This site on a Streptomyces SUKH-3 immunity protein, from a toxin-antitoxin system, poses a problem of mixed chemistry. Acidic side chains, which are costly to strip of water, lie among aromatic rings and exposed loop backbone. A binder has to cover the nonpolar surface without leaving polar groups stranded.

Target sequence: MGVTLPGYMDLDAYDRADTRLRGRGTDRMNDSSDRRAIQEIRIALPETADLQVQPLDLDDACRRYTEDGYEVTAQLRQFLAVYGELTVAWTSGEWTHELTTSVERALESTHATPRTLAVLTKRLGFPVSLVGTAFDTEEAVLLAENGDILLYGDAGFQRVASGFGSAVRALVTGDWDKSYF

Starting design, a 69-residue helical minibinder: PPPTAAERERVLLAFRAVFERKVARAERRGGEEGLARIEDLRAQMAAFHEAMRAGSFREMKRLLRELRR

Predicted structure:
């Protein structure tokens, strides 16, 4: 069963089939199960993608979300514990794109606010949490109750992938269903 | 040479500003014509985002010119 919360899939379980060692890795550090999930993401990414992880104080992160008016569900807390403060950069065409789960950056998003999330939940028919931003547009990265990762911005919603690891790979490679809803 | 971050930001902000004004105008017009116009504007915004994701500054500028027409 691992350390997955009751009723939730382990977010990194979906990516185990794709693991492959790439880059230098983190041999100098005492890796934990959280770092295993990030290592699986690193291995799944093209060699040219840059992945940076910053330390996370989980209680402080949840406090900051709450102070800004967001509900911190068990699912959001678990997401932050595993994937919080991750930044991925890659080049497409003439410039570099970025995906981040930085708490500061997420809370500065212009596409999502606590009131906006309530409206979006009603439109979608299921709860979502704000977990990050992507691209120069700083589109909101949303975690759906079922584990799906959505993008939300000026043109509406796109469903990127089931699970965050798959979503990172999809965003970096540009390989997801571009239909808006 | 590649566009600077400031050049990209200016085009993005211009596109958003024109888009928002045209959506507001279409909303005031209302009816089936207003809704059809909003749908077309959303398609143009989607195309603009795809041009940004592809890293094509030339296409972003082309789409802004089309939106302004």

Every structure and binding effect here is computed, and none is measured. Each round alters the incumbent, the best design so far, and is judged against it. Residues numbered above 69 always belong to the target, and the others to the binder.

Round 1. Should E9K+L12R+F57Y be avoided?

Prediction: No, it boosts binding greatly. In helix 1, Leu12 rests against target Thr137, whereas Arg12 hydrogen-bonds to the backbone of Asp136. In helix 3, Phe57 only grazes Glu94 and Trp95, while Tyr57 bonds to Glu94 through its own backbone. Position 9 has no lasting contact either way. Arg16 and Arg53 give up some hydrogen bonds. Added positive charge plausibly suits this acidic site, but the credit cannot be divided. All three substitutions carry forward.

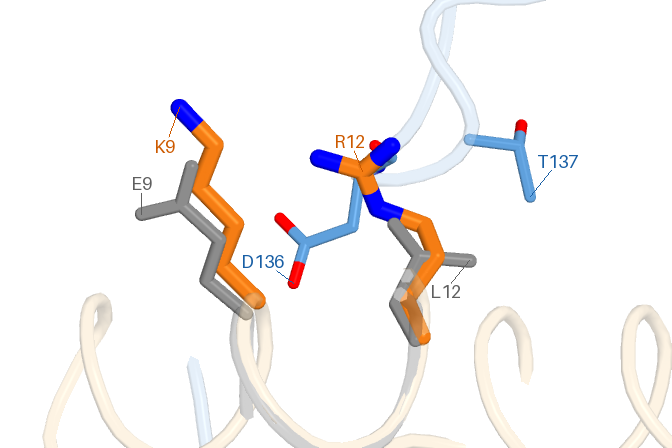
L12R and E9K with target Asp136 and Thr137; in close-ups, old side chains are gray, new ones orange and target residues blue. Each close-up shows one of several predicted models, with close polar atoms joined by dashes; the discussion ignores those that don't recur across predictions.

Round 2. Should I prioritize M45W+H49A+E50R when choosing which binders to make?

Prediction: No, deprioritize it; binding falls sharply. In the incumbent's helix 2, Met45 lies against target Asp154 and Ala155, His49 touches Thr137 and Ala155 and hydrogen-bonds to Glu139, and Glu50 meets Lys178. The variant cannot be placed reliably. Crowding by tryptophan, a gap left by alanine or repulsion between arginine and Lys178 could each contribute.

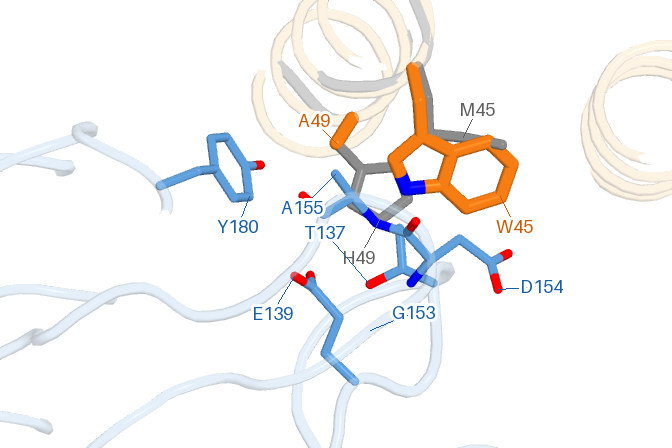
H49A and M45W laid onto the earlier design's pose, with target Thr137, Glu139, Asp154, Ala155 and Tyr180.

Round 3. Does the P2N+H49Q+Y57R variant outperform the incumbent at binding?

Prediction: No, it underperforms badly. No trustworthy binding mode emerges. Pro2, in the opening loop, only brushes target Glu94, so suspicion falls more on replacing His49 beside Glu139 and Tyr57 beside Glu94. Glutamine can hydrogen-bond but lacks histidine's flat ring; the individual effects remain unresolved.

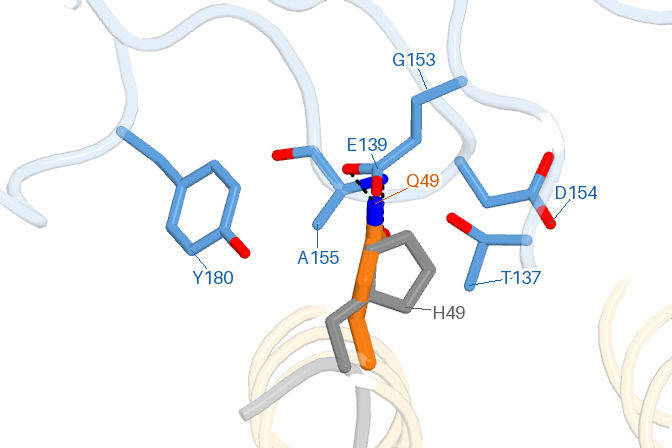
H49Q with target Thr137, Glu139, Asp154, Ala155 and Tyr180.

Round 4. Should Y57L be avoided?

Prediction: Yes, binding drops steeply. This substitution alone leaves the complex without a dependable model. Tyr57 bonds to target Glu94 through its backbone, which leucine also has, so that contact does not explain the loss. An aromatic ring may help hold the start of helix 3 in position.

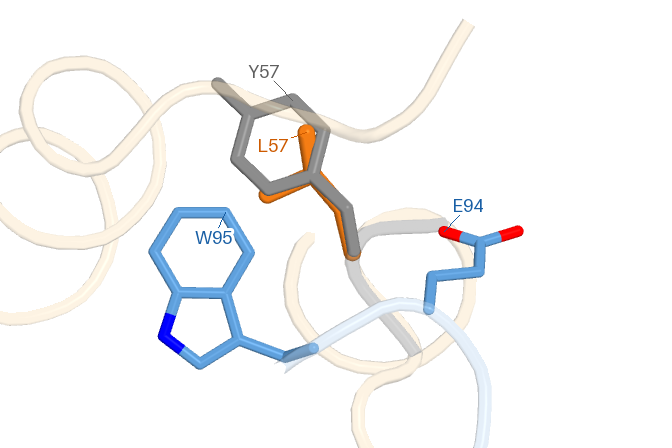
Y57L with target Glu94 and Trp95.

Round 5. Is M52I one to prioritize?

Prediction: Yes, prioritize it; binding rises. Met52, in helix 2, contacts target Thr137, while Ile52 fits against both Asp136 and Thr137. Binder Arg12 also settles against Asp136 and gains a salt bridge to it. The stiffer, branched side chain probably fits this loop more snugly and helps seat the arginine. Ile52 joins the incumbent.

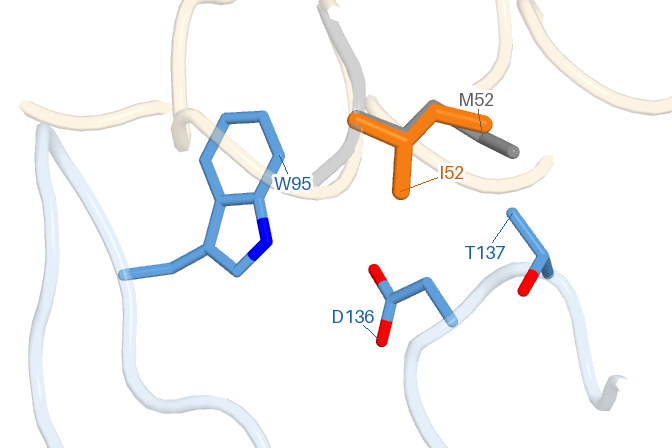
M52I with target Trp95, Asp136 and Thr137.

Round 6. Does I52Q+S56W+Y57L outperform the incumbent?

Prediction: No, it falls far short. Gln52 keeps target Thr137 but loses Asp136. Ser56, in the loop before helix 3, skims Glu94 and Trp95, whereas neither Trp56 nor Leu57 holds any contact. The binder shifts: Pro3 leaves Glu94 and Trp95, and Arg12 trades its bond to the Asp136 backbone for a salt bridge to Asp154. Y57L is already costly alone, so the other two cannot be judged.

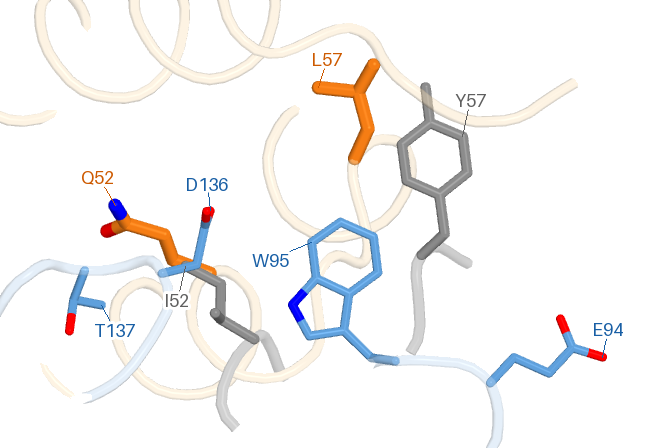
I52Q and Y57L with target Glu94, Trp95, Asp136 and Thr137.

Round 7. Should A54S be avoided?

Prediction: Not necessarily; it's neutral. At the end of helix 2, alanine and serine alike make only glancing contact with target Ser92, Gly93 and His97. The added hydroxyl finds no steady partner there, and Ala54 stays.

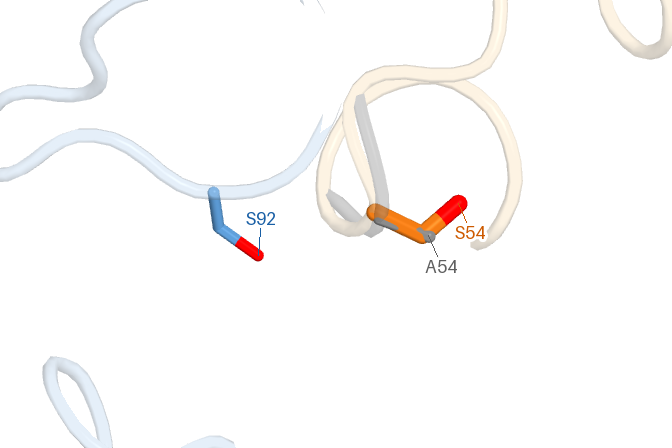
A54S with target Ser92.

Round 8. Should I put P2K+A46W high on the list to make?

Prediction: No particular reason; binding is essentially unchanged. Ala46, in helix 2, touches target Tyr180. Trp46 keeps that contact, reaches Ala155 and hydrogen-bonds to its backbone. Meanwhile, Lys2 meets Glu94 more loosely than Pro2 does in this incumbent. The effects may cancel or both be small, and neither substitution is kept.

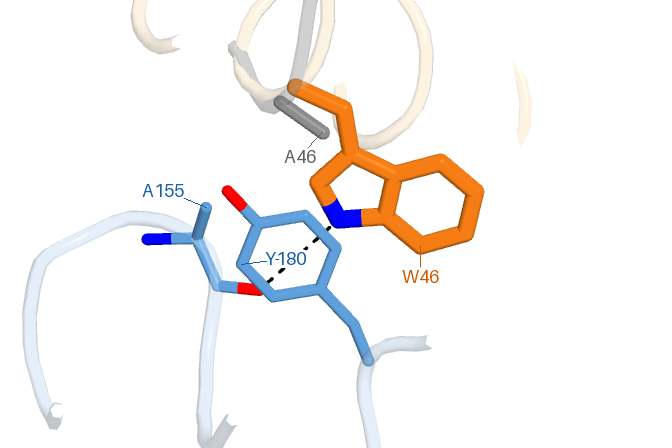
A46W with target Ala155 and Tyr180.

Round 9. Does the P3Q+R53L variant bind better than the incumbent?

Prediction: No, it underperforms by a wide margin. Arg53, in helix 2, lies along target Phe135 and Trp176, forms a salt bridge with Glu139 and hydrogen-bonds to Gln158. Leu53 keeps the aromatic contacts but can make neither polar link. In the opening loop, Gln3 retains Pro3's contact with Trp95 but loses Glu94, and Arg12 lets go of Asp136. The missing charge is a likely cause, though this pair cannot isolate it.

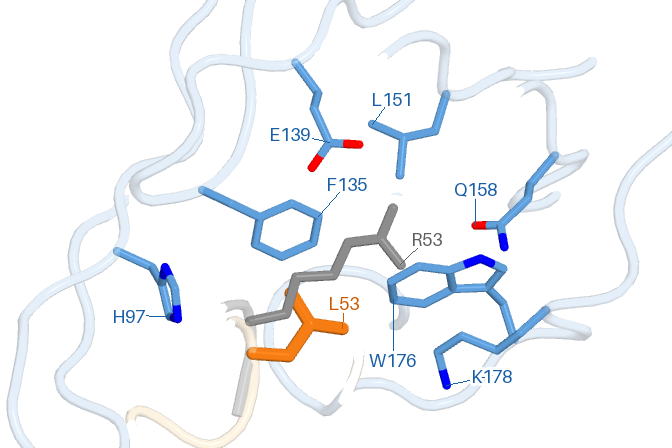
R53L with target His97, Phe135, Glu139, Gln158 and Trp176.

Round 10. Should R53M be avoided?

Prediction: Yes, binding drops sharply. Methionine preserves arginine's contacts with target Phe135 and Trp176 and the backbone bond to His97, yet the links to Glu139 and Gln158 vanish. Binder His49 picks up a hydrogen bond to Glu139, while Arg12 loses its salt bridge to Asp136. This lone substitution suggests that a long nonpolar chain is insufficient without a positive tip.

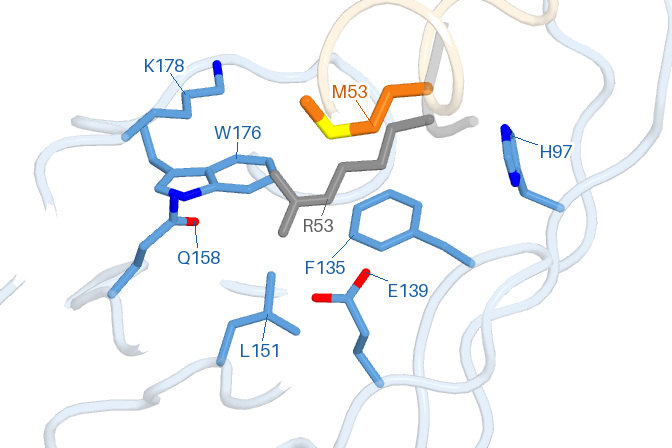
R53M with target His97, Phe135, Glu139, Gln158 and Trp176.

Round 11. Does P1Q deserve priority?

Prediction: No particular reason to favor it; binding is about the same. Neither proline nor glutamine at the binder's amino terminus stays in touch with the target, so the interface has little to gain or lose. Pro1 remains.

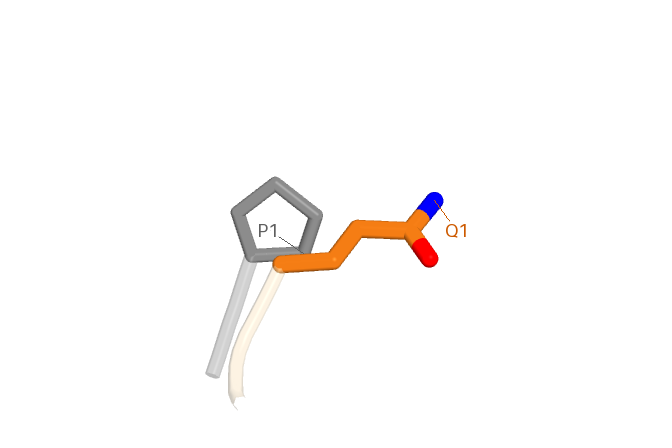
P1Q, with no target residue close enough to be drawn.

Round 12. Does the R8V variant outperform the incumbent?

Prediction: No, it underperforms severely. Arg8, in helix 1, leans on target Trp95 and forms a salt bridge with Asp136. Valine still touches Trp95 but has no charge to offer, and Arg12 loses its own bridge to Asp136 as well. The two arginines appear to hold this aspartate together.

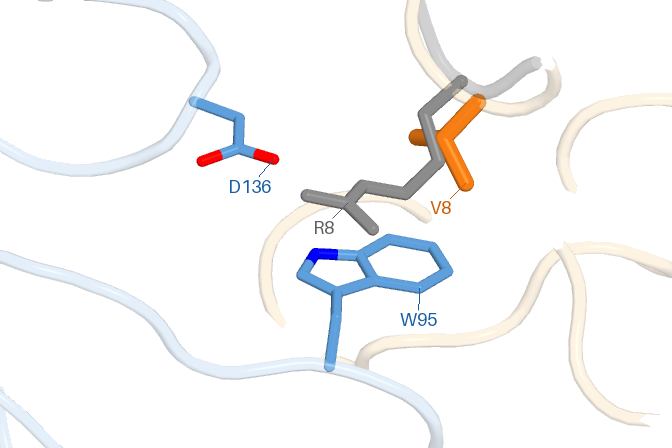
R8V with target Trp95 and Asp136.

Round 13. Should R16Q+M45L+M60F be avoided?

Prediction: Yes, binding drops a long way. In helix 1, Gln16 still touches target Asp154 but cannot reproduce Arg16's salt bridge. Leu45 keeps methionine's partners, Asp154 and Ala155, and Phe60 in helix 3 likewise keeps Trp95. Elsewhere, the Arg12 bridge to Asp136 breaks and His49 parts from Glu139. Lost charge pairing may matter, but so may the altered shapes.

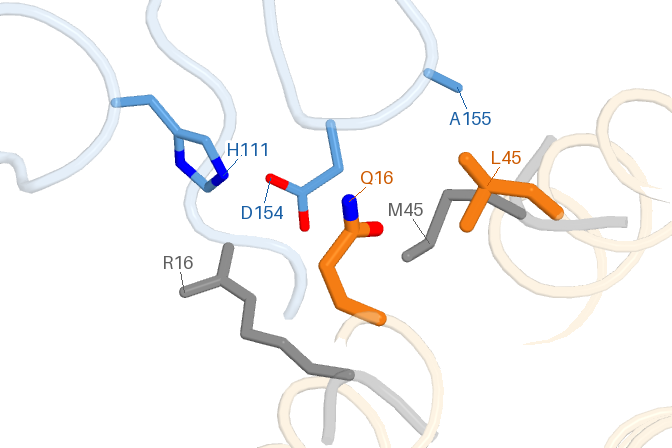
M45L and R16Q with target His111, Asp154 and Ala155.

Round 14. Should I prioritize R12F+H49I+G55R?

Prediction: No, deprioritize it; binding falls heavily. The variant has no credible docked position. Phenylalanine cannot replace Arg12's polar bonds to target Asp136, and isoleucine puts hydrocarbon where His49 meets Thr137 and Glu139. Gly55, in the loop after helix 2, bonds backbone to backbone with Glu94, a close approach that may leave no room for arginine. Any of these could be responsible.

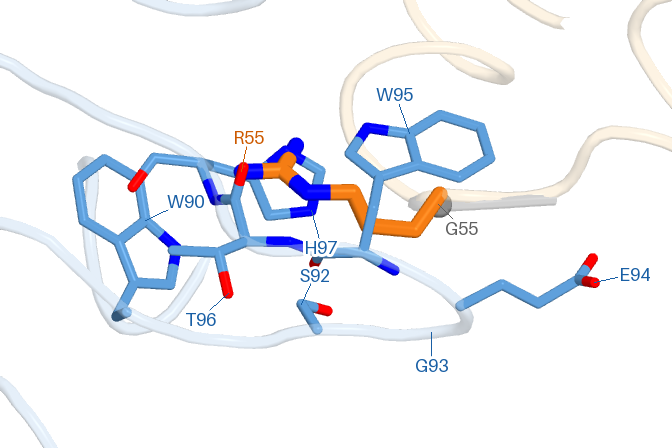
G55R laid onto the earlier design's pose, with target Ser92, Gly93, Glu94, Trp95 and His97.

Round 15. Does M45F+A51I+A54M outdo the incumbent at binding?

Prediction: No, it does much worse. Its placement on the target is unresolved. In helix 2, Ala51 lies just within reach of target Trp95, and Ala54 of Ser92, Gly93 and His97, while a rigid ring replaces Met45 beside Asp154 and Ala155. Since serine is tolerated at 54, excess bulk is a reasonable guess, though no single culprit is identified.

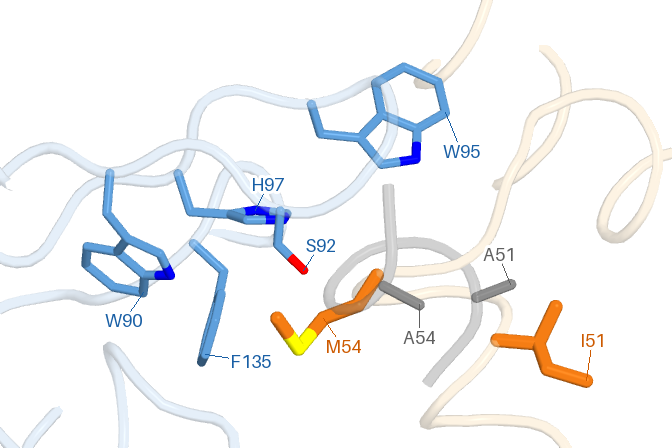
A54M and A51I with target Trp90, Ser92, Trp95, His97 and Phe135.

Round 16. Should R8L+R42K be avoided?

Prediction: Yes, binding suffers greatly. Like valine, Leu8 keeps target Trp95 but forfeits the salt bridge to Asp136, and Arg12 again loses its bridge too. In helix 2, Lys42 gives up only Arg42's faint contact with Ala155. The echo of round 12 points to position 8 as the likelier cause.

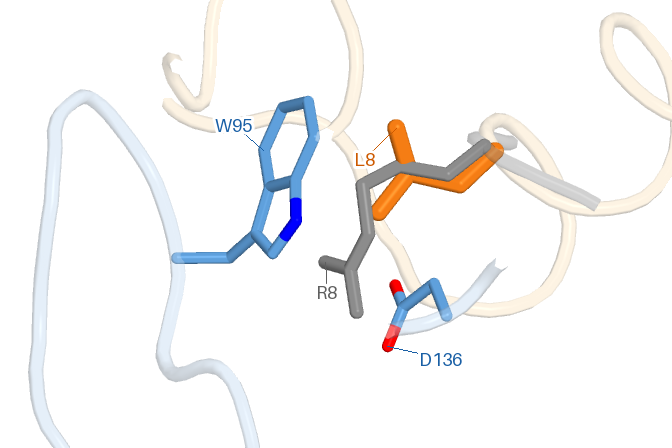
R8L with target Trp95 and Asp136.

Round 17. Should I prioritize E20R+R53K for making?

Prediction: Yes, prioritize it; binding rises. Lys53 preserves arginine's contacts with target Phe135, Trp176, Glu139 and Gln158 and adds a hydrogen bond to Tyr180. Binder Glu50 gains hydrogen bonds to Gln158 and Tyr180, perhaps because lysine's smaller tip leaves room. Position 20, in helix 1, has no lasting contact before or after, although its charge reversal could help at a distance. Both substitutions carry forward, with the credit undivided.

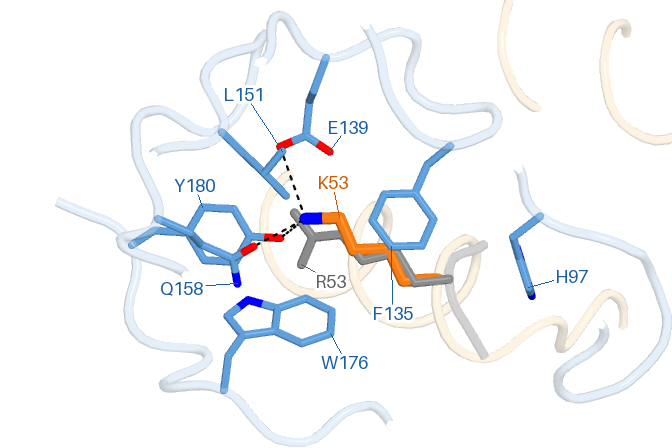
R53K with target Phe135, Glu139, Gln158, Trp176 and Tyr180.

Round 18. Does the E50M+K53R+G55S variant outperform the incumbent?

Prediction: No, it underperforms by far. Met50 loses Glu50's bonds to target Gln158 and Tyr180 and its contact with Lys178. Arg53 retains Glu139 and Gln158 but drops the bonds to Tyr180 and His97. Ser55 gains hydrogen bonds to His97 and the Ser92 backbone, at the expense of glycine's link to Glu94. Arginine serves at 53 in earlier incumbents, so the changes at 50 and 55 seem likelier to explain so large a loss.

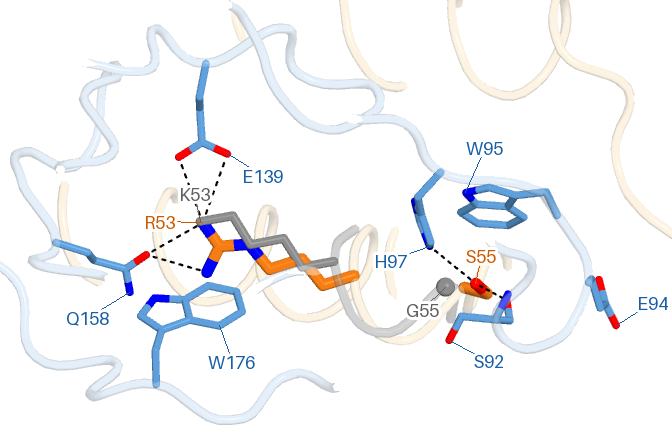
K53R and G55S with target Ser92, Glu94, His97, Glu139, Gln158 and Trp176.

The best design overall comes from round 17 and carries E9K+L12R+E20R+M52I+R53K+F57Y. It has a confidently modelled interface and is predicted to bind far better than the starting design.

Final design: PPPTAAERKRVRLAFRAVFRRKVARAERRGGEEGLARIEDLRAQMAAFHEAIKAGSYREMKRLLRELRR

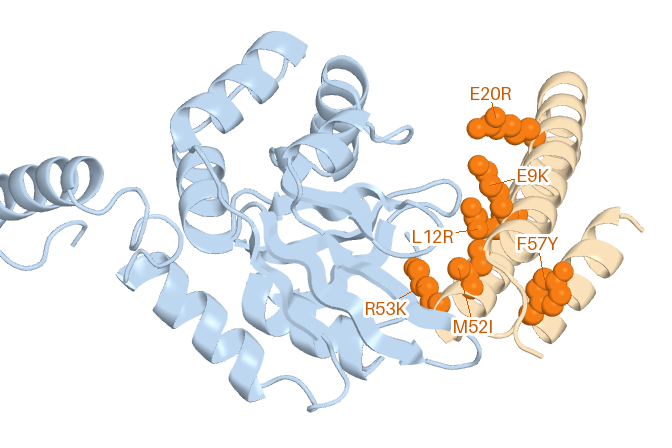
The whole final complex, with the target pale blue, the binder pale orange and side chains that differ from the start as orange spheres.

For this target, the predictions favor positive side chains at two acidic anchors. Target Asp136 takes binder Arg8 and Arg12, with a branched, nonpolar Ile52 alongside. Target Glu139 takes lysine or arginine at 53, whose long stem also covers Phe135 and Trp176. The best design pairs Lys53 with Glu50, both bonding to Gln158 and Tyr180.

Along the target's Glu94 and Trp95 loop, the predictions favor an aromatic residue at 57, with Gly55 supplying a backbone bond and Pro3 and Met60 covering the tryptophan. His49 and flexible Met45 are worth retaining, although they are only ever changed alongside other positions. Positions 1, 2 and 46 appear tolerant, as does serine at 54.

The clearest predicted liabilities are nonpolar replacements at 8 or 53 and leucine at 57. Bulk at 51, 54 or 55 is also suspect, on less direct evidence.